The target is a eukaryotic tautomerase: MPTVTIDTSATIADTAVPELINAMSLVLSKAAGAPPEHVHINLRTACTMTWGSKLGGRDGNPHTAQLRLTLGSPLEAAPKNAIITGICELLAPHVPKASTQFYFENVSIDNLAIDGLLLPDLIARDAPKA

The starting antibody Fv, numbered sequentially along its heavy (H:) and light (L:) chains: VH: QVQLQQSGAELVKPGASVKLSCKASGYTFTRYEIYWVKQRPGQGLEWIGEIFPLFDFTNFNEKFKSKATLTVDKSSSTAYMQLSSLTSEDSAVYYCTRQNHDSYWGQGTLVTVSA VL: DIQMTQSPASLSVSVGETVTITCRASENIWKTLAWYQQKQGKSPQLLVYAASKLADGVPSRFSGSGSGTQYSLKINSLQSEDFGSYYCQHSYKYPHTFGGGTKLEIK

Predicted complex (target, then binder):
């Protein structure tokens, strides 16, 4: 159940977003070992953001992006590097990798809720009956 | 429009290899995965494996791991499946498909393994 | 491997009836379930993904439901073009196995 919040100063055309989001979801899915349906992306474009104390994408300053990945368990370095490389390649038309930041955060499944239930309670509800 | 055009029917001898193609058009090839599916005559569907062209990620049903090899050619937007050491059990229709909230399937390639 | 047990294997029904097809997974698949329709001599077509979401262009008489290990496809007011074979498939873990299929025949 990886969740990604992406903020970028870059403008991305609405018509390009579906393919971009699909590819980002696949990168996360394959690297993190989660089904694509369990990957959730929150994309914000055209954000007012600084890079090097100047506005991203203005007056010759490069565009910037910040990605915050929330994961149920820590990833090893190799899966993290796959995510970084894949996302940077997908963002390359819009944002240089040099100004793209990644934050890998962990949240215990005990602190996750969906469908109105904490995840342990949802697991117990959906368990096969004997 | 999204299309997956598969190569034509193959008649091959036991022990040979065959390479099937699946040419994609109408979308950005590297941004979607391709599945390969087997269907023997009068039988159900079997998942063979997948390939994600962005960084050549593959995964297989263990049943097919030594039988099938999946590759892509990004410059021609084409996915390939090579089947090796063919037997009569490999006679089937083989589909390529792109999945993600939509379903796009190739028309299928009939492979017939006959002495 | 996660086993997908689909039932019934075949069903003979009339136009206008309501049909339910079930698919049981050997373990929790967390709604990573798709339903496909295949008409004789044609490629399969996606009906439902993520257990309950209709694919584009699929008529609203189709619906999917379920969670955990139990999933269903319902067809309200069956139409003549709905006859064919139906398959479930999970995508939770590798391999992404299909159910055995349900053949829906005209009575």

All structures and outcomes below were computed, and none was confirmed by experiment.

The first mutant carried H:Y27R, replacing a CDR-H1 tyrosine that only grazed target Glu19. Predicted affinity decreased sharply, and the starting design remained the current lead. The mutant could not be placed reliably on the target. So faint a contact hardly explained the loss, but the tyrosine may have supported the shape of its loop.

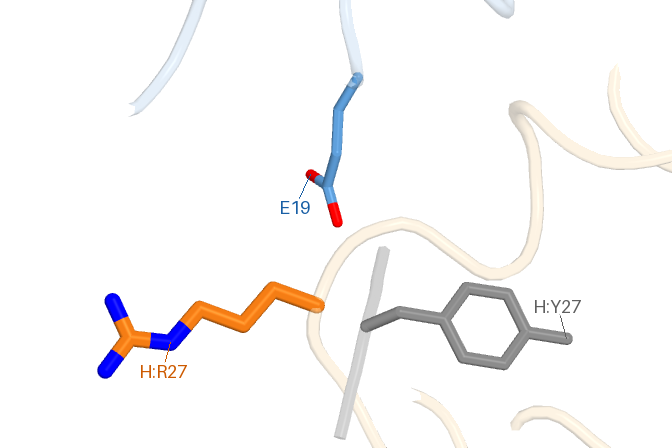
H:Y27R near target Glu19, overlaid on the earlier pose, with the old side chain in gray, the new one in orange and target residues in blue. These views use one predicted model apiece and draw its polar contacts as dashes; only those that persist from model to model count as bonds in the text.

L:W30Q replaced a CDR-L1 tryptophan that lay against target Met1, His38, Leu119, Leu122 and Ile123 and made a backbone hydrogen bond to His38. The mutant was less likely to bind, by the model, and was set aside. Glutamine kept only the His38 contacts, and its polar amide probably suited the neighboring hydrophobic patch poorly.

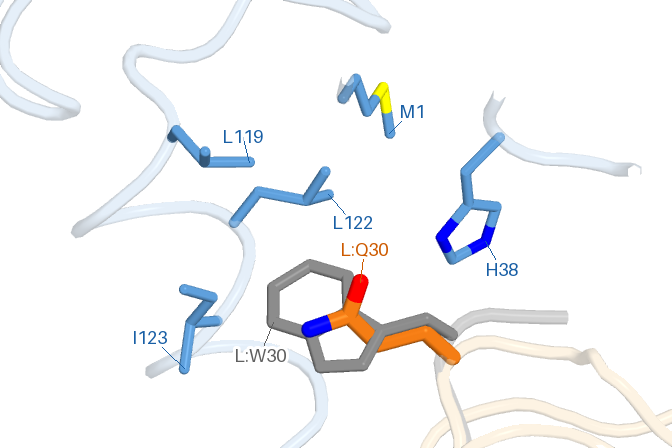
L:W30Q with target Met1, His38, Leu119, Leu122 and Ile123.

H:E33N + L:W30Y changed the same tryptophan along with a CDR-H1 glutamate that touched target Leu26 and formed a salt bridge with Lys30. The pair was predicted to diminish binding greatly and was dropped. No dependable structure of the complex emerged. Neutral asparagine could not have kept the salt bridge, but its effect could not be separated from that of the tyrosine.

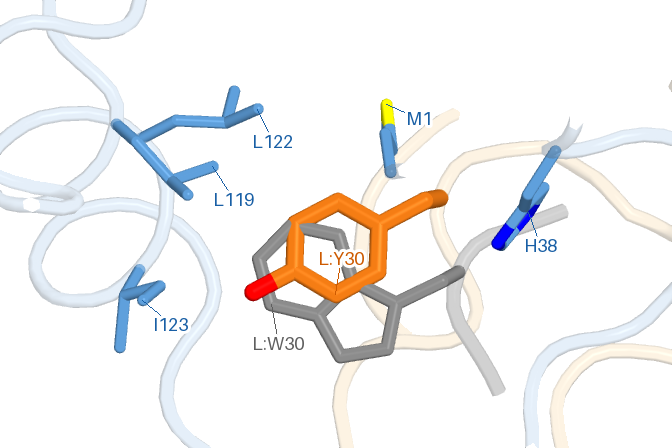
L:W30Y with target Met1, His38, Leu119, Leu122 and Ile123.

In H:Y32L + H:F57E, the original tyrosine had rested on target Glu19 and Asn22, and the CDR-H2 phenylalanine on Lys30. Predicted affinity fell steeply, so the current lead stood. The binding mode was uncertain, and the loss of either aromatic ring, or both, could have been responsible.

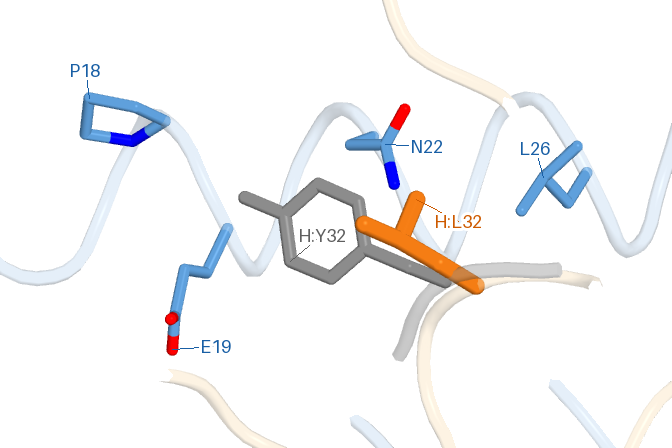
H:Y32L, overlaid on the earlier pose, near target Pro18, Glu19, Asn22 and Leu26.

H:F52L altered a CDR-H2 ring that sat on Leu26 and Val27 of a target helix. The substitution was predicted to diminish binding and was not kept. Leucine reached only Leu26, and other contacts slipped, including the backbone hydrogen bond from H:Arg31 to target Asn22. The short, branched side chain may have fitted the helix less well.

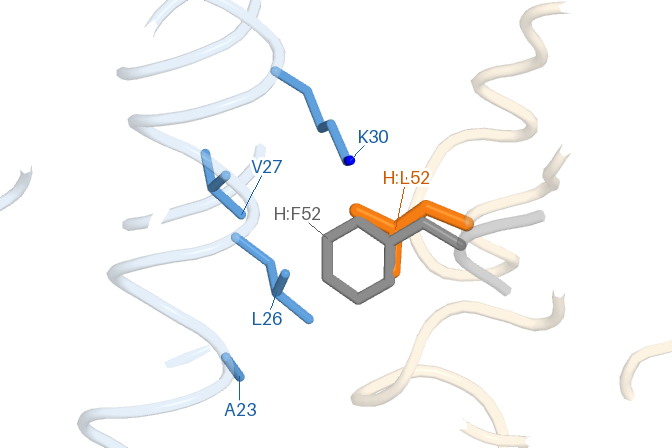
H:F52L with target Ala23, Leu26, Val27 and Lys30.

H:R31G + H:Y32V changed adjacent CDR-H1 residues. The arginine had lain across target Glu19, Ala23 and Leu90, with a backbone hydrogen bond to Asn22, while the tyrosine had covered Glu19 and Asn22. By the model, this mutant was far less likely to bind, and it was discarded. Its position on the target was unresolved. Shrinking both residues probably removed too much contact surface, and glycine may also have loosened the loop.

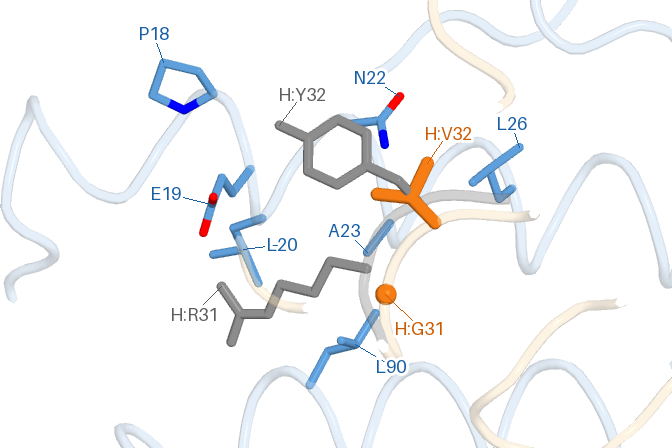
H:R31G + H:Y32V, overlaid on the earlier pose, near target Glu19, Asn22, Ala23 and Leu90.

H:R31F exchanged that arginine alone, at its site over target Glu19, Ala23 and Leu90. Predicted affinity increased, and the mutant became the current lead. Phenylalanine preserved these contacts and the backbone hydrogen bond to Asn22, and also reached Leu20. Despite the nearby glutamate, the site was largely nonpolar, so a flat hydrophobic ring probably suited it better than a flexible, charged chain.

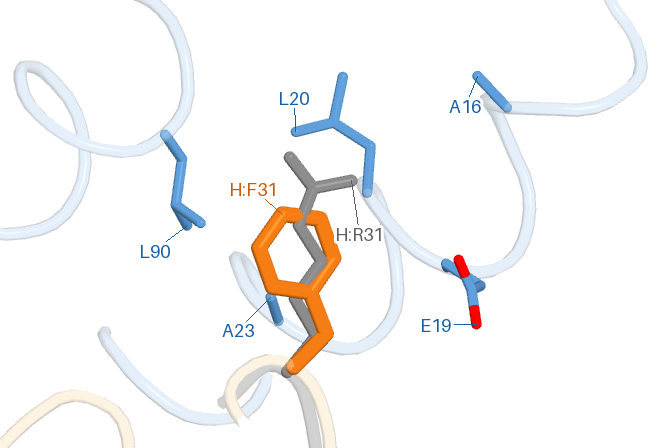
H:R31F with target Ala16, Glu19, Leu20, Ala23 and Leu90.

H:L54F replaced a CDR-H2 leucine whose only partner was target Leu90. It was predicted to boost binding and joined H:R31F in the current lead. The ring met Val27, Gly86, Glu89 and Leu90, spanning two target helices. Because glycine has no side chain, Gly86 probably left room that a larger residue could fill. Elsewhere, L:Ser67 gained a hydrogen bond to target Asp126.

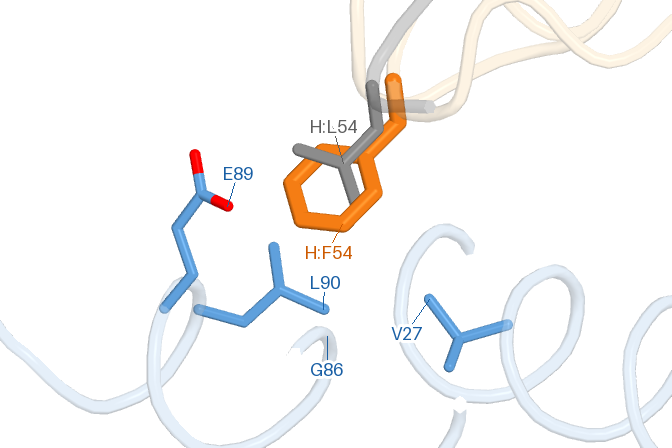
H:L54F with target Val27, Gly86, Glu89 and Leu90.

H:F52M + H:F55I removed two CDR-H2 rings, the first lying on target Leu26 and Val27 and the second on Val27 and Gly86. Predicted affinity was essentially unchanged, and the current lead was retained. Methionine touched Leu26 and isoleucine touched Lys30, while H:Phe54 lost Val27. These nonpolar replacements seemed adequate in combination, although offsetting effects could not be excluded.

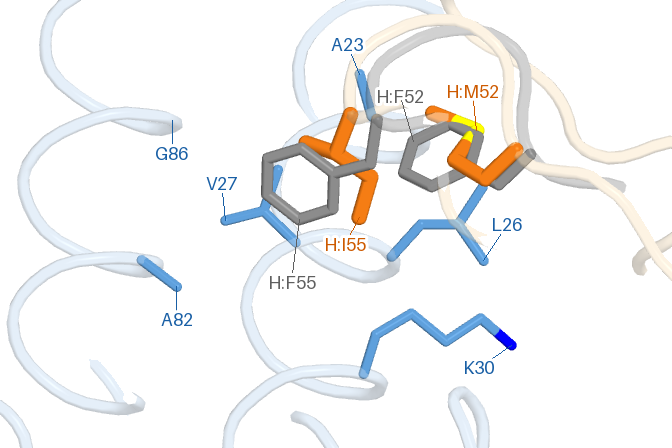
H:F52M + H:F55I with target Ala23, Leu26, Val27, Lys30, Ala82 and Gly86.

H:F55L + L:T32V changed the phenylalanine on target Val27 and Gly86 together with a CDR-L1 threonine on Pro35 and His38. The model judged this mutant more likely to bind, and both substitutions entered the current lead. Leucine contacted Val27 and Lys30, while valine kept the threonine's partners and added Glu37. H:Phe52 gained target Ala23, although L:Ser91 lost its hydrogen bond to Glu37. Better nonpolar fit at either site could have explained the gain, and neither substitution was tested alone.

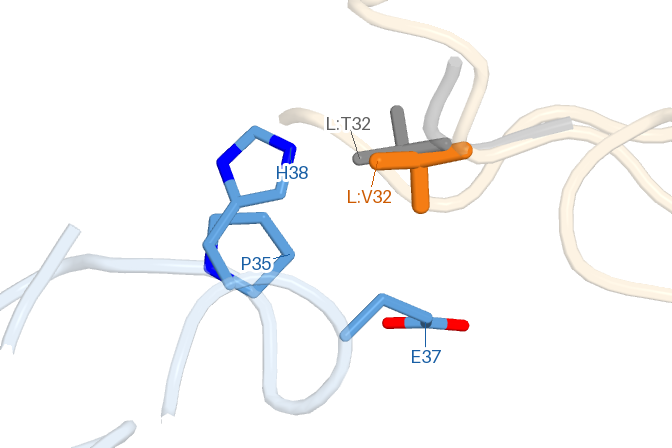
L:T32V with target Pro35, Glu37 and His38.

L:W30M returned to the tryptophan, which now touched target His38, Leu119, Leu122 and Ile123. The substitution made little difference to predicted affinity and was not adopted. Like glutamine earlier, methionine kept only the His38 contact and backbone hydrogen bond, so contacts did not explain their different outcomes. Its nonpolar character may have helped, though the rest of the antibody had also changed.

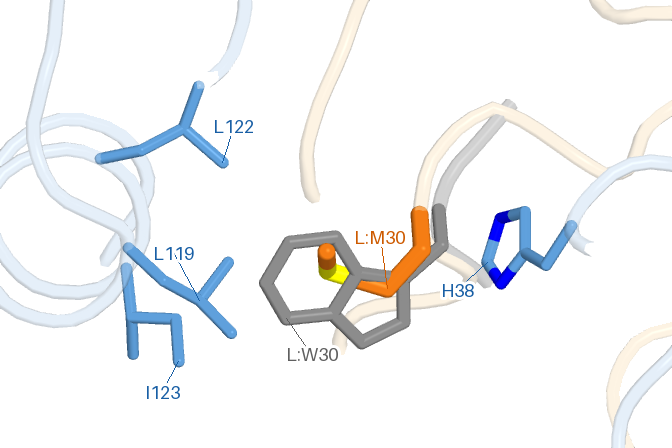
L:W30M with target His38, Leu119, Leu122 and Ile123.

H:Y32I replaced the tyrosine on target Glu19 and Asn22. Predicted affinity decreased, and the tyrosine stayed. Isoleucine merely brushed Glu19, Asn22 and Leu26, and a new contact between H:His101 and target Glu37 did not compensate. A compact aliphatic group probably could not cover this polar part of the helix as the ring had, in keeping with the earlier double mutants containing leucine or valine here.

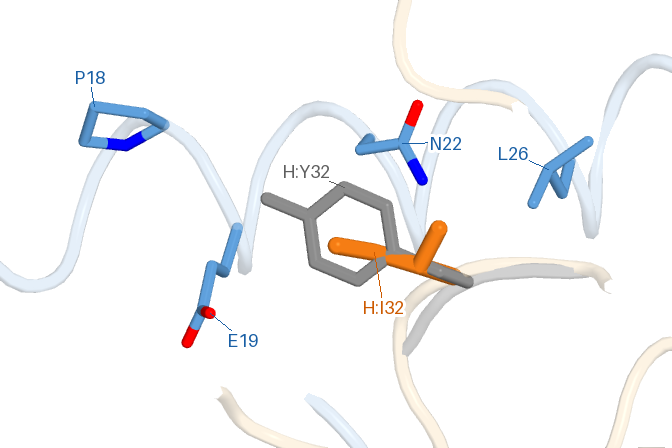
H:Y32I with target Pro18, Glu19, Asn22 and Leu26.

H:F57S + L:N28R changed the ring on target Lys30 and a CDR-L1 asparagine at the fringe of Asp126. The mutant was about as likely to bind, by the model, as the current lead, which stayed in place. Serine scarcely reached Lys30, whereas arginine lay against Ile123 and Asp126 and hydrogen-bonded to their backbone. Meanwhile, H:Leu55 lost Lys30, H:Phe52 gained it, and L:Trp30 lost Leu122. Gains and losses may have canceled.

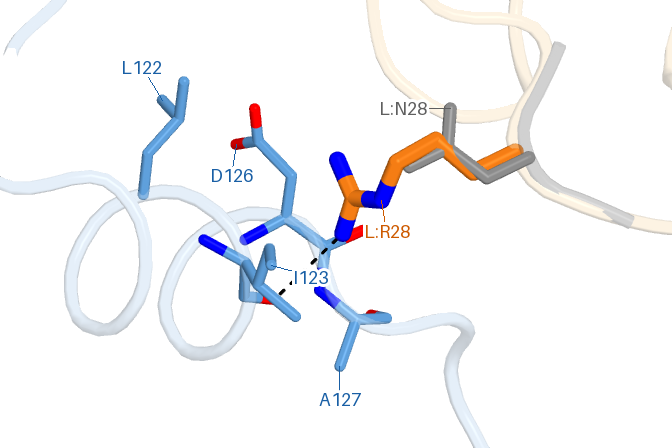
L:N28R with target Leu122, Ile123, Asp126 and Ala127.

H:F31S + H:F54L removed the ring on target Glu19, Leu20, Ala23 and Leu90 and the ring on Val27, Gly86, Glu89 and Leu90. A large drop in predicted affinity followed, and the mutant was rejected. Serine retained only the backbone hydrogen bond to Asn22, and leucine only Glu89 and Leu90. L:Trp30 also lost its hydrogen bond to target His38. Poorer coverage around Leu90 was the likely cause, though each substitution's share was unknown.

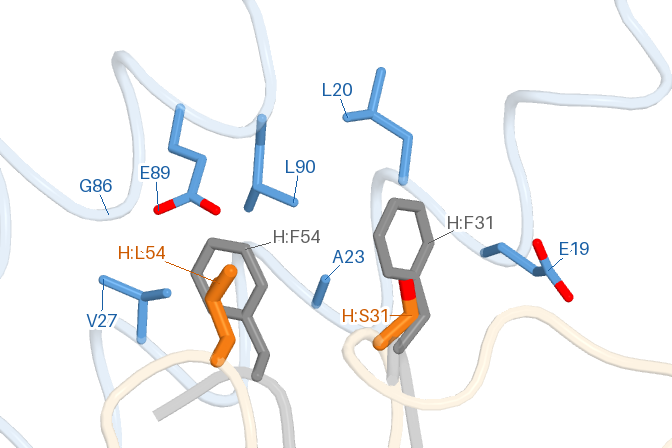
H:F31S + H:F54L with target Glu19, Leu20, Ala23, Val27, Gly86, Glu89 and Leu90.

H:F31H + H:F57D changed the ring over target Glu19, Leu20, Ala23 and Leu90 and the ring against Lys30. The pair was predicted to leave binding much as it was and was not carried forward. Histidine kept all the phenylalanine's contacts except Leu20, and aspartate formed a salt bridge with Lys30. A smaller ring may have sufficed at H:31, or the new charge pair may have offset a loss there.

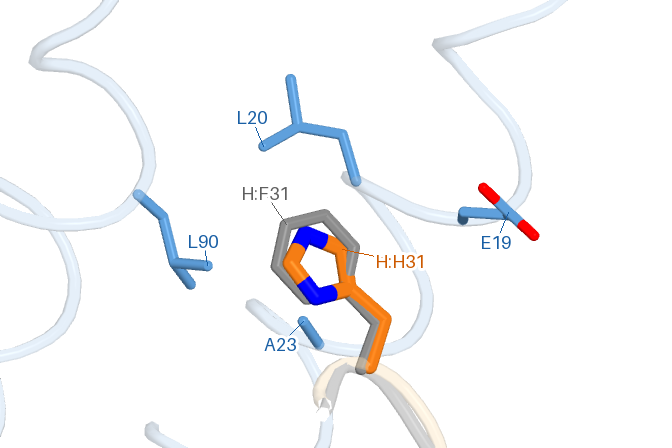
H:F31H with target Glu19, Leu20, Ala23 and Leu90.

H:F54V replaced the phenylalanine spanning target Val27, Gly86, Glu89 and Leu90. It was predicted to diminish binding severely, leaving the current lead unchanged. Valine made only glancing contact with those residues. Since leucine had also fared worse than phenylalanine, hydrophobicity alone seemed insufficient, and the site probably called for reach and breadth as well.

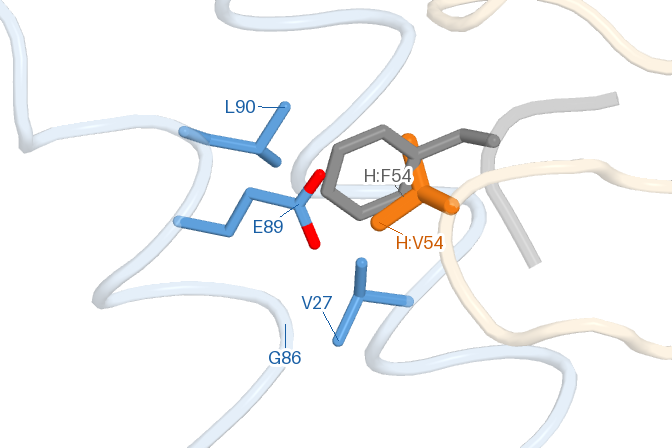
H:F54V with target Val27, Gly86, Glu89 and Leu90.

The best design overall carried H:R31F + H:L54F + H:F55L + L:T32V. Its interface was modelled with confidence, and its predicted affinity was far above that of the starting antibody.

Its sequence was: VH: QVQLQQSGAELVKPGASVKLSCKASGYTFTFYEIYWVKQRPGQGLEWIGEIFPFLDFTNFNEKFKSKATLTVDKSSSTAYMQLSSLTSEDSAVYYCTRQNHDSYWGQGTLVTVSA VL: DIQMTQSPASLSVSVGETVTITCRASENIWKVLAWYQQKQGKSPQLLVYAASKLADGVPSRFSGSGSGTQYSLKINSLQSEDFGSYYCQHSYKYPHTFGGGTKLEIK

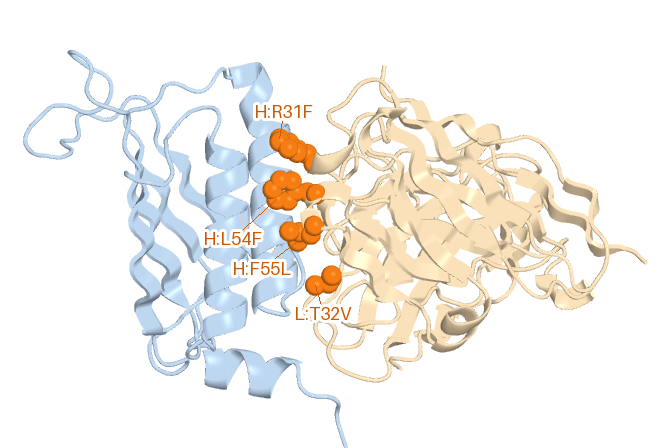
The final complex, with the target in pale blue, the antibody in pale orange and the substituted side chains as orange spheres.

Against this target, the predictions favored broad side chains on the helical surface formed by Leu20, Ala23, Val27, Gly86 and Leu90. Phenylalanine served best at H:31 and H:54, although histidine at H:31 was tolerated in one combination. They also favored tyrosine at H:32 against target Glu19 and Asn22, and phenylalanine over leucine at H:52 against Leu26. The best design held target Lys30 through salt bridges from H:Glu33 and H:Glu50 and a hydrogen bond from L:Tyr94, while H:57 appeared more permissive. Around target Pro35, His38 and the Leu119 to Ile123 patch, the predictions favored tryptophan or methionine at L:30, with valine at L:32 supported only alongside leucine at H:55.

The changes they argued against were smaller aliphatic residues at H:32 or H:54, glutamine at L:30 and arginine at H:27. Very small residues at H:31 and loss of the H:33 charge also looked risky, though both were seen only in double mutants.